Target, the FaeA-like protein from Erwiniaceae: MRDNCIKNAKRKISVDKVIRAINEFFEESGSNNASSISASTRDIANRSELSIYNARHILIKLEQEGVITSFKKENSKSLYWNKTGAFKG

Starting antibody Fv: VH: QVQLVQSGAEVKKPGSSVKVSCKASGYTSDSFNASWVRQAPGQGLEYLGIIFTINGSTNYNEKFKGRVTITADKSTSTAYMELSSLRSEDTAVYYCARFIVKRGAGEGAMGVWGQGTMVTVSS VL: DVVMTQSPLSLPVTLGQPASISCRSSQSLLDSNGKTYLYWFQQRPGQSPRRLIYEVSNRDSGVPDRFSGSGSGTDFTLKISRVEAEDVGVYYCMQELNGTYTFGQGTKLEIK

In silico complex, binder last:
Amino acid sequence: MRDNCIKNAKRKISVDKVIRAINEFFEESGSNNASSISASTRDIANRSELSIYNARHILIKLEQEGVITSFKKENSKSLYWNKTGAFKG
Amino acid sequence: QVQLVQSGAEVKKPGSSVKVSCKASGYTSDSFNASWVRQAPGQGLEYLGIIFTINGSTNYNEKFKGRVTITADKSTSTAYMELSSLRSEDTAVYYCARFIVKRGAGEGAMGVWGQGTMVTVSS
Amino acid sequence: DVVMTQSPLSLPVTLGQPASISCRSSQSLLDSNGKTYLYWFQQRPGQSPRRLIYEVSNRDSGVPDRFSGSGSGTDFTLKISRVEAEDVGVYYCMQELNGTYTFGQGTKLEIK
Repeated sequence: MRDNCIKNAKRKISVDKVIRAINEFFEESGSNNASSISASTRDIANRSELSIYNARHILIKLEQEGVITSFKKENSKSLYWNKTGAFKG
Repeated sequence: QVQLVQSGAEVKKPGSSVKVSCKASGYTSDSFNASWVRQAPGQGLEYLGIIFTINGSTNYNEKFKGRVTITADKSTSTAYMELSSLRSEDTAVYYCARFIVKRGAGEGAMGVWGQGTMVTVSS
Repeated sequence: DVVMTQSPLSLPVTLGQPASISCRSSQSLLDSNGKTYLYWFQQRPGQSPRRLIYEVSNRDSGVPDRFSGSGSGTDFTLKISRVEAEDVGVYYCMQELNGTYTFGQGTKLEIK
């Protein structure tokens, strides 16, 4: 079995975990007060059961795909993430 | 600055297939989206579908599900749209489009468009 | 399926005058994160479409400030405060809901 096939399968599973974590976060949070909600990198890493480094790497790739976007909040070193219209959980 | 360059015009017979390519220049990313939209002569825009290269997932307009296949080659930053079982009603200009995200900026769908590819289906 | 309905379908305008284009969706475009995924595109004669407005009211880079978008829920508007000759073309609204896309029929803007 080629190493590329194994690495691709592991990456796909991790991507699915991150997508599921994002979907669960926004479904549970809702938007009842008409204010934007957002998830920190740590929120997603915890829900996806990935290291913060692995989760951040996948989140950056998903942003490059246009399905999520990132920003920083004042007085925080953490990146926060929000869905775009392209996101499908 | 990103430009999407599409393959040239095609003339096809009914019942055949066409495959249109769309390559990004001025941008190198192994993780991108690509969507396809068509426009019949004198008509409006009609969405066909999208691919996300991170996991190869696709989402197609139900009208075209079963006839349209969207693929991508990450190494060349190229997306493809193949439409099978062509009919005269498929005569249209076919556009590719992408959402290119600068970190932290987020711009939403179809921010960059290709030049279009005319596909003519005639007996 | 979400249906997008534009009005008017044809819009002759005198240079320098305002123009207004309406777009209505068959269901709310509000997502669970509080965002509304409504977009406006311009297609000049013989050209590819160009995105003008994303997420209801945000202008793309390079879009003149005479273009503005507004609305919420199911009811949206594109306004041009002062129509210029270069604004001739067809304008489309588009919805994005759960990763699916639907265009309105288009509004043809002409200088009379």

The site has two main parts. The heavy chain covers a helical patch of the target, including V15 and K61 to E65, along with neighboring G66 and V67. The light chain mainly meets the stretch from N82 to A86. Antibody residues carry H: or L: and are numbered sequentially along each chain, while target residues have no prefix.

All structures and binding changes here are computed predictions, not observations. Each step edits the incumbent, the best design so far, and is compared with it.

Problem: H:I54 in CDR-H2 lies against V15, K61, L62 and E65, and L:S32 in CDR-L1 hydrogen-bonds to K83. What do H:I54W and L:S32Y do together?

Solution: Computed binding goes down sharply, and the start remains the incumbent. The variant has no reliable pose. Tryptophan may be too large for the helical patch, but the tyrosine could also be responsible.

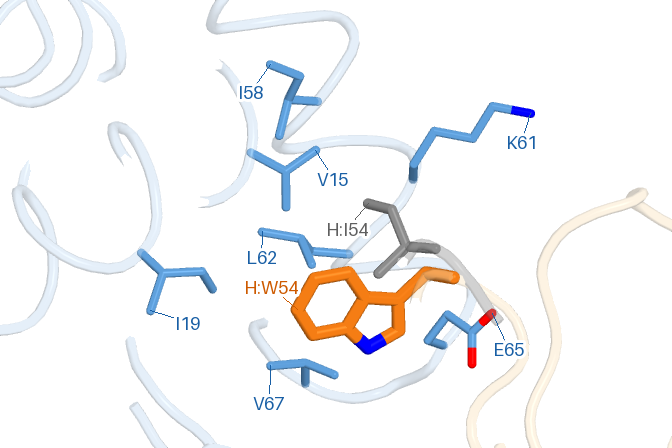
H:I54W is shown with the old side chain gray, the new one orange, and target residues including V15, K61, L62 and E65 blue. Here and below, any dashes link polar atoms that lie close in one sampled model; the text follows the consensus of the predictions, so the two can differ.

Problem: H:N59 only grazes K88, while L:S32 has its hydrogen bond to K83. How does H:N59D with L:S32I fare?

Solution: The pair is computed to be unfavorable and is dropped. Its contacts are uncertain. Isoleucine lacks serine's hydrogen-bonding hydroxyl, a possible cost that cannot be separated from the effect of the new aspartate.

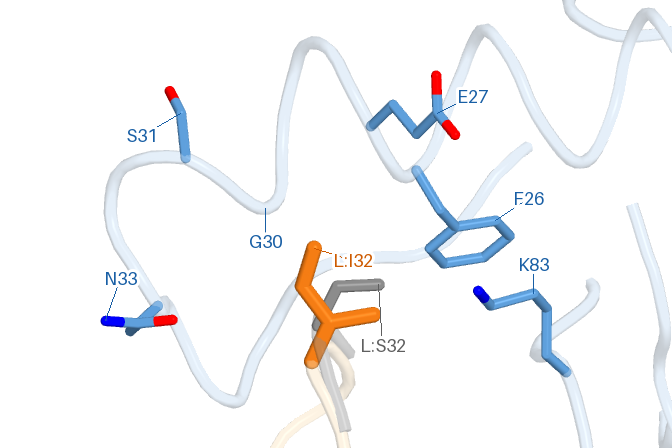
L:S32I is shown near target residues including F26, E27 and K83.

Problem: H:F32 in CDR-H1 hydrogen-bonds to E65 through its backbone. What follows from H:F32R?

Solution: Computed binding is about the same, so the incumbent stays. Arginine rests against Q64 and E65, but H:D30 loses its salt bridge to K61, and H:S31 also lets go of K61. The gains and losses may cancel.

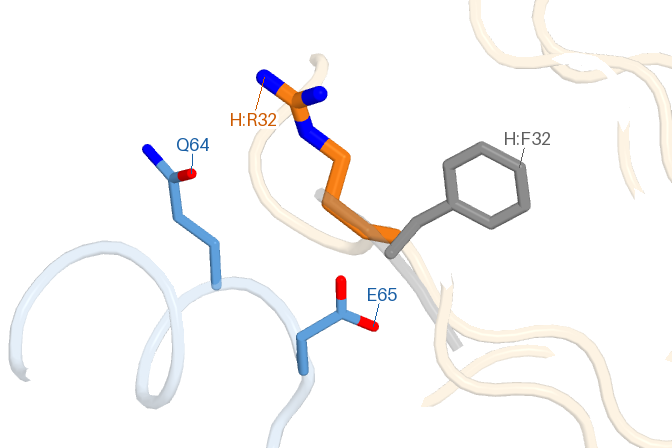
H:F32R is shown beside Q64 and E65.

Problem: Take the same phenylalanine, with its backbone bond to E65. What about H:F32I?

Solution: Computed binding goes down, and phenylalanine stays. No dependable contacts are available to explain this. Isoleucine branches close to the backbone, unlike phenylalanine or arginine, and might disturb the loop's shape.

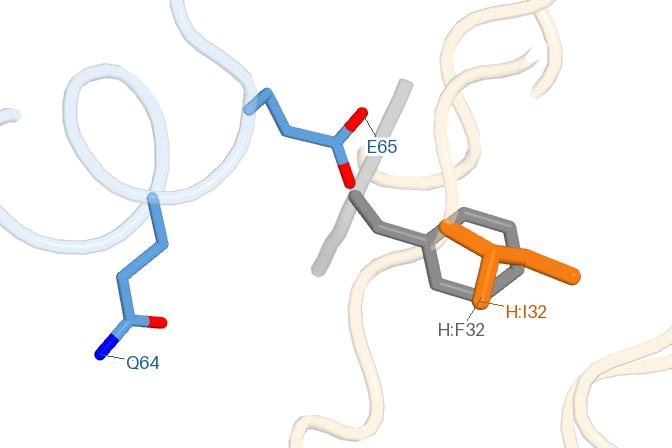
H:F32I is shown with Q64 and E65.

Problem: H:T53 hydrogen-bonds to E65 through both backbone and side chain. L:E96 in CDR-L3 touches G85 and bonds to the A86 backbone. What happens with H:T53R and L:E96Q?

Solution: This step is computed to be strongly unfavorable and is set aside, its geometry unresolved. Arginine may not fit where a short hydroxyl side chain meets E65, though the glutamine may contribute too.

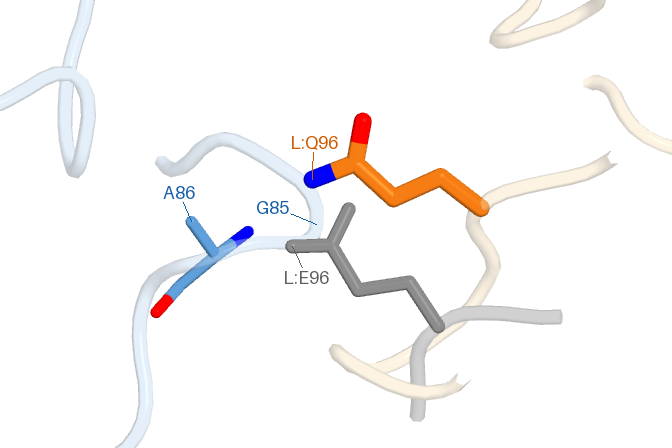
L:E96Q is shown next to G85 and A86.

Problem: H:I54 contacts V15, K61, L62 and E65, and its backbone bonds to E65. Does moving its branch point with H:I54L matter?

Solution: Computed binding goes up, and this variant becomes the incumbent. Leucine keeps V15, K61, L62 and the backbone bond, but no longer lies against E65. H:V101 gains contact with T69, while H:S31, H:F32 and H:T53 each lose an interaction with E65. Leucine's shape may suit the hydrophobic patch better, although the contacts alone do not explain the gain.

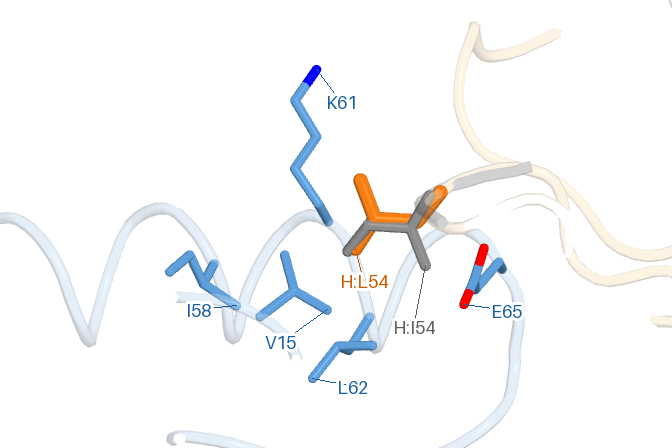
H:I54L is shown among V15, I58, K61, L62 and E65.

Problem: H:L54 now sits on V15, K61 and L62. L:Y37 covers T84 and G85 and bonds to the K83 backbone. What do H:L54F and L:Y37W bring?

Solution: Computed binding goes down steeply, and neither edit is kept. No trustworthy pose emerges. Both aromatics tried at H:54 may crowd the patch, but each comes with a second edit that could be at fault.

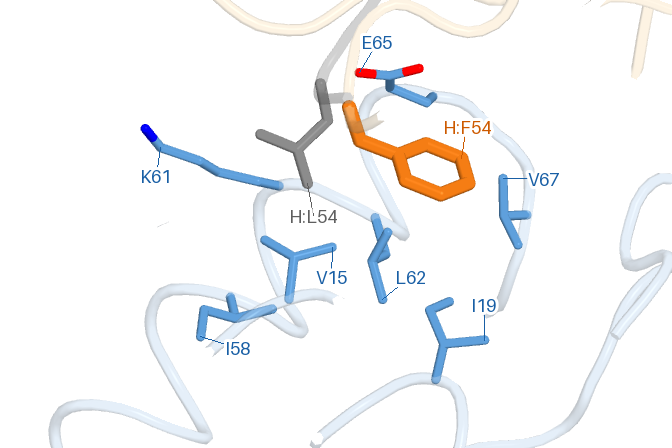
H:L54F is shown with target residues including V15, I19, K61 and L62.

Problem: H:N55 touches V15. L:N33 nestles against F26, N82 and K83, hydrogen-bonding to N82 and the K83 backbone. How do H:N55Y and L:N33S compare?

Solution: Together they are computed to be strongly unfavorable, so both asparagines stay. With the pose uncertain, one can only suggest that serine is too short to keep those bonds, or tyrosine too bulky beside V15.

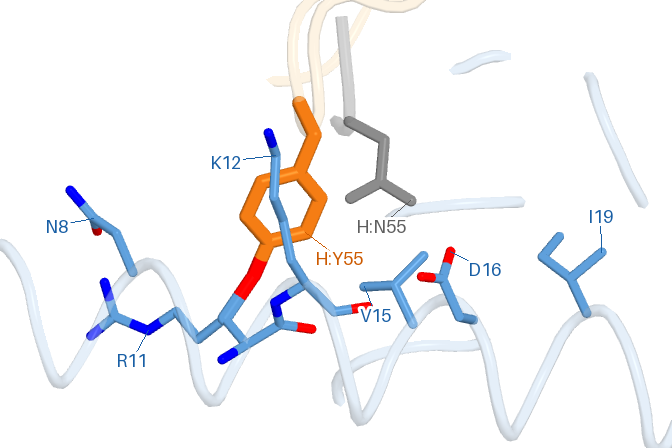
H:N55Y is shown near target residues including K12, V15 and D16.

Problem: L:N98 in CDR-L3 lightly brushes G85, F87 and K88. What does a negative charge do here, through L:N98E?

Solution: Computed binding goes down by a wide margin, and the edit is discarded. The old contacts do not explain so large a loss, and the new ones are unresolved. Perhaps glutamate is partly buried without reaching K88.

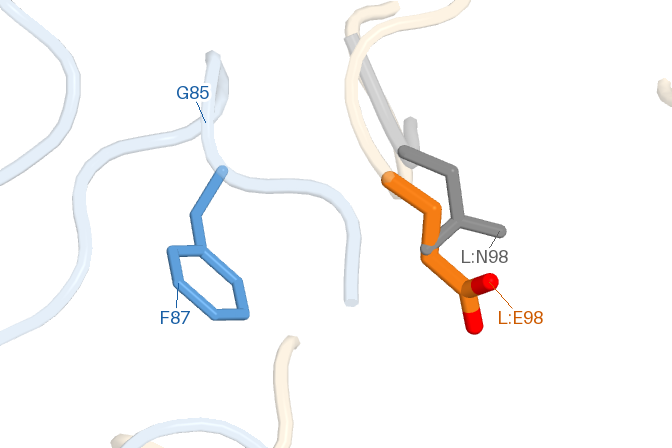
L:N98E is shown beside G85 and F87.

Problem: H:F99 in CDR-H3 presses on G66 and A86, while L:N98 skims G85, F87 and K88. What comes of H:F99Y with L:N98M?

Solution: The combination is computed to be highly unfavorable, and the incumbent holds. The variant cannot be placed reliably. Both replacements of L:N98 accompany large losses, suggesting that the loop prefers asparagine, though tyrosine's extra hydroxyl may also lack room.

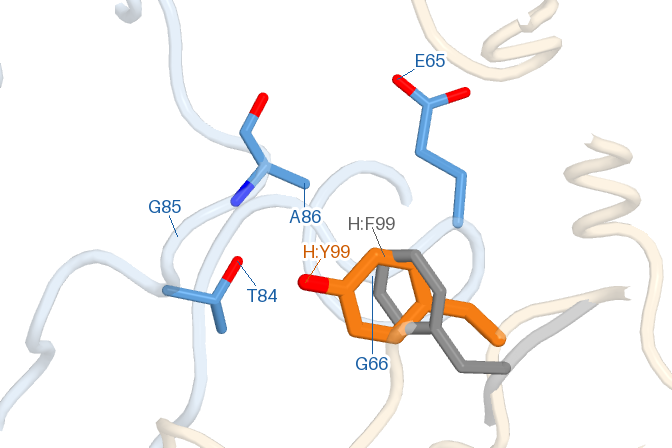
H:F99Y, laid onto the earlier design's pose, is shown near target residues including G66 and A86.

Problem: H:N33 hydrogen-bonds to the E65 backbone, and H:G104 makes a backbone-to-backbone bond with S70. What is the effect of H:N33L plus H:G104Y?

Solution: Computed binding goes down greatly, and neither edit carries forward. The arrangement is unclear. Leucine cannot make asparagine's side-chain bond, and replacing glycine restricts the backbone, so either could be costly.

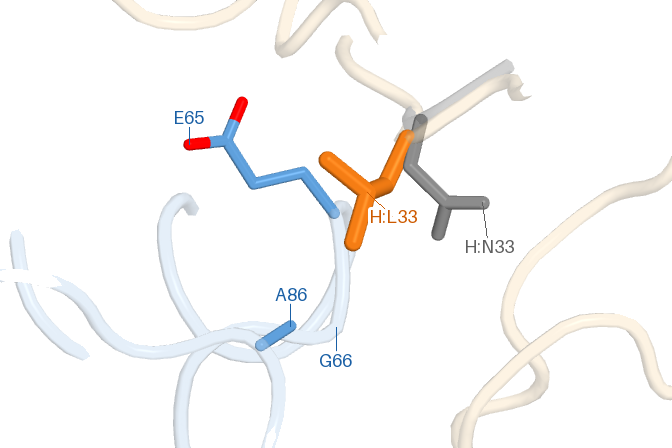
H:N33L, laid onto the earlier design's pose, is shown with E65, G66 and A86.

Problem: H:S57 in CDR-H2 makes no lasting contact with the target. What does H:S57R do?

Solution: The edit is computed to be favorable and joins H:I54L in the incumbent. Arginine lies against I19 and forms a salt bridge with E65. Elsewhere, H:V101 trades T69 for Q64, and H:R103 loses contact with target L79. Arginine's reach probably helps, offering a nonpolar stem to I19 and a positive tip to E65.

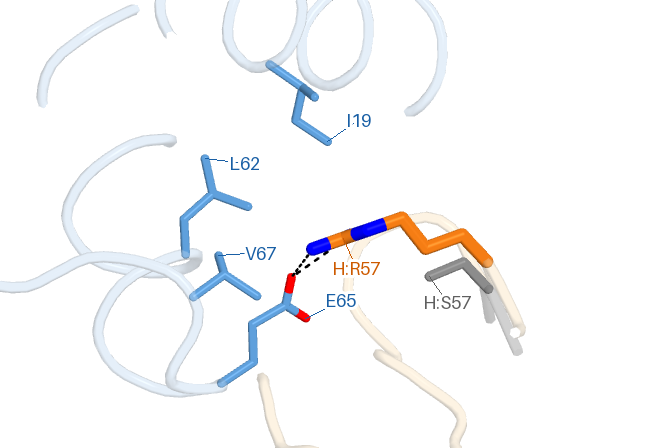
H:S57R is shown with I19, L62, E65 and V67.

Problem: In the incumbent, neither H:G56 in CDR-H2 nor H:G106 in CDR-H3 consistently touches the target. What happens with H:G56E and H:G106Y?

Solution: Computed binding goes up sharply, and both edits enter the incumbent. Glutamate lies along K12 and forms a salt bridge with it, while tyrosine covers G66 and T84. Backbone bonds form from H:G104 to E63 and from L:N98 to G85, as H:F52 and L:E96 release A86 and H:V101 leaves Q64. Both new side chains plausibly help by reaching surface that glycine cannot, but their shares are unknown.

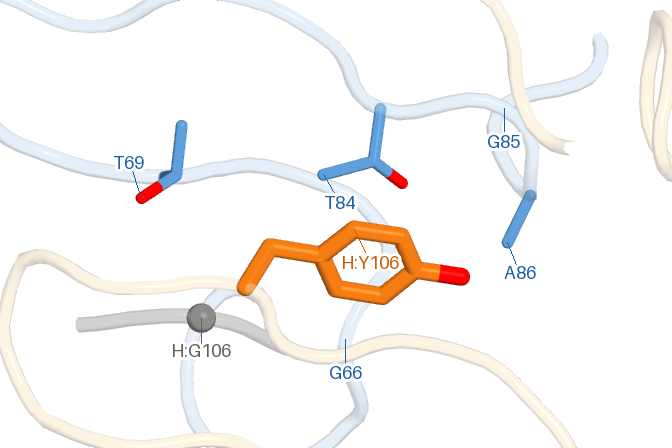
H:G106Y, with the old binder laid onto the new pose, is shown near target residues including G66, T69 and T84.

Problem: H:S29 in CDR-H1 hydrogen-bonds to Q64. How does H:S29L fare?

Solution: Computed binding is essentially unchanged, and serine stays. Leucine leans on Q64 instead, so packing seems to make up for the lost bond.

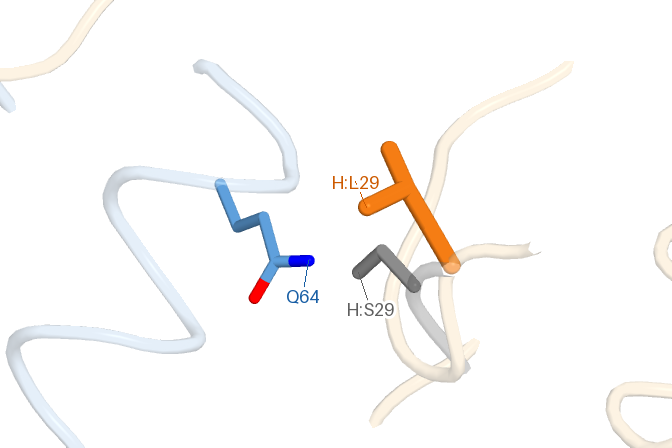
H:S29L is shown beside Q64.

Problem: H:F99 contacts G66 and A86, and L:Y37 contacts T84 and G85. What if both rings are replaced, through H:F99L and L:Y37L?

Solution: The step is computed to be unfavorable, so the rings remain. H:L99 keeps only G66, and L:L37 only G85. The bonds from L:S32 to K83 and L:N98 to G85 disappear, although H:F52 and L:E96 regain A86. Flat rings may cover these glycine-containing loops better, but neither edit is tested alone.

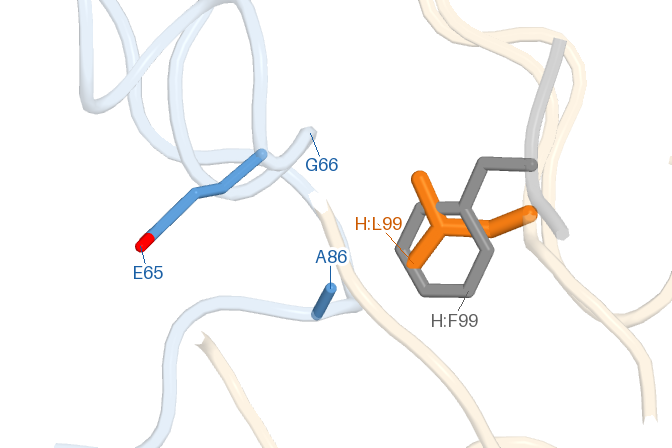
H:F99L is shown with E65, G66 and A86.

Problem: H:F32 now makes only glancing contact with E65. What does adding a hydroxyl through H:F32Y do?

Solution: The edit is computed to be roughly neutral and is not kept. Tyrosine likewise just grazes E65. Since tyrosine and arginine are tolerated and isoleucine is not, this position may depend more on loop shape than on target contact.

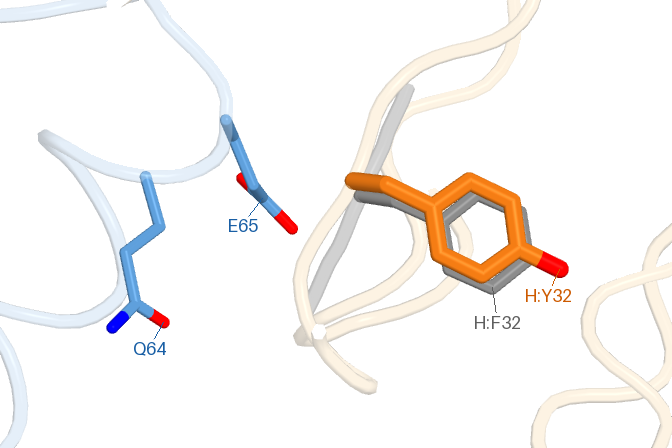
H:F32Y is shown near Q64 and E65.

The best design overall carries H:I54L, H:G56E, H:S57R and H:G106Y, and its predicted binding is far better than that of the start.

Its sequence: VH: QVQLVQSGAEVKKPGSSVKVSCKASGYTSDSFNASWVRQAPGQGLEYLGIIFTLNERTNYNEKFKGRVTITADKSTSTAYMELSSLRSEDTAVYYCARFIVKRGAYEGAMGVWGQGTMVTVSS VL: DVVMTQSPLSLPVTLGQPASISCRSSQSLLDSNGKTYLYWFQQRPGQSPRRLIYEVSNRDSGVPDRFSGSGSGTDFTLKISRVEAEDVGVYYCMQELNGTYTFGQGTKLEIK

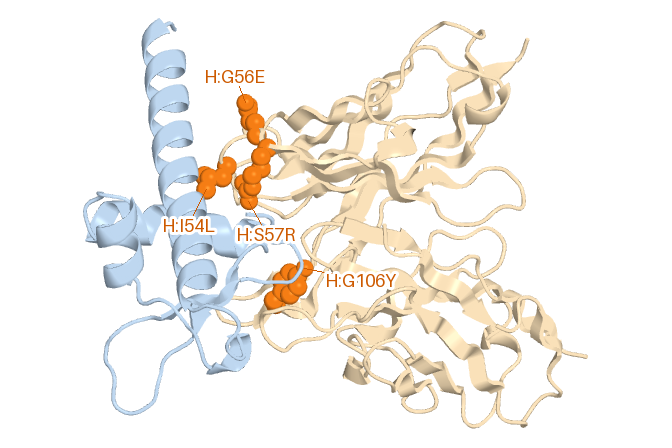
The whole final complex is shown with the target pale blue, the binder pale orange, and side chains that differ from the start as orange spheres.

What, then, does this target want? On the helical patch, the predictions favor leucine at H:54 against V15, K61 and L62, with complementary charges nearby: arginine at H:57 for E65 and glutamate at H:56 for K12. That glutamate is supported only jointly with tyrosine at H:106, which spans G66 and T84. E65 is a polar hub, also held by H:S31, H:N33 and the CDR-H2 backbone, while H:D30 pairs with K61. Over G66 and T84 to A86, the predictions favor keeping the rings of H:F99 and L:Y37, and the light chain's hydrogen bonds to K83 and G85.

H:29 and H:32 accept some edits without computed gain. The predictions argue directly against isoleucine at H:32 and glutamate at L:98. More tentatively, because the evidence comes from paired edits, they argue against aromatics at H:54, extra bulk at H:53 or H:55, and giving up the small hydrogen-bonding residues H:N33, L:S32 and L:N33.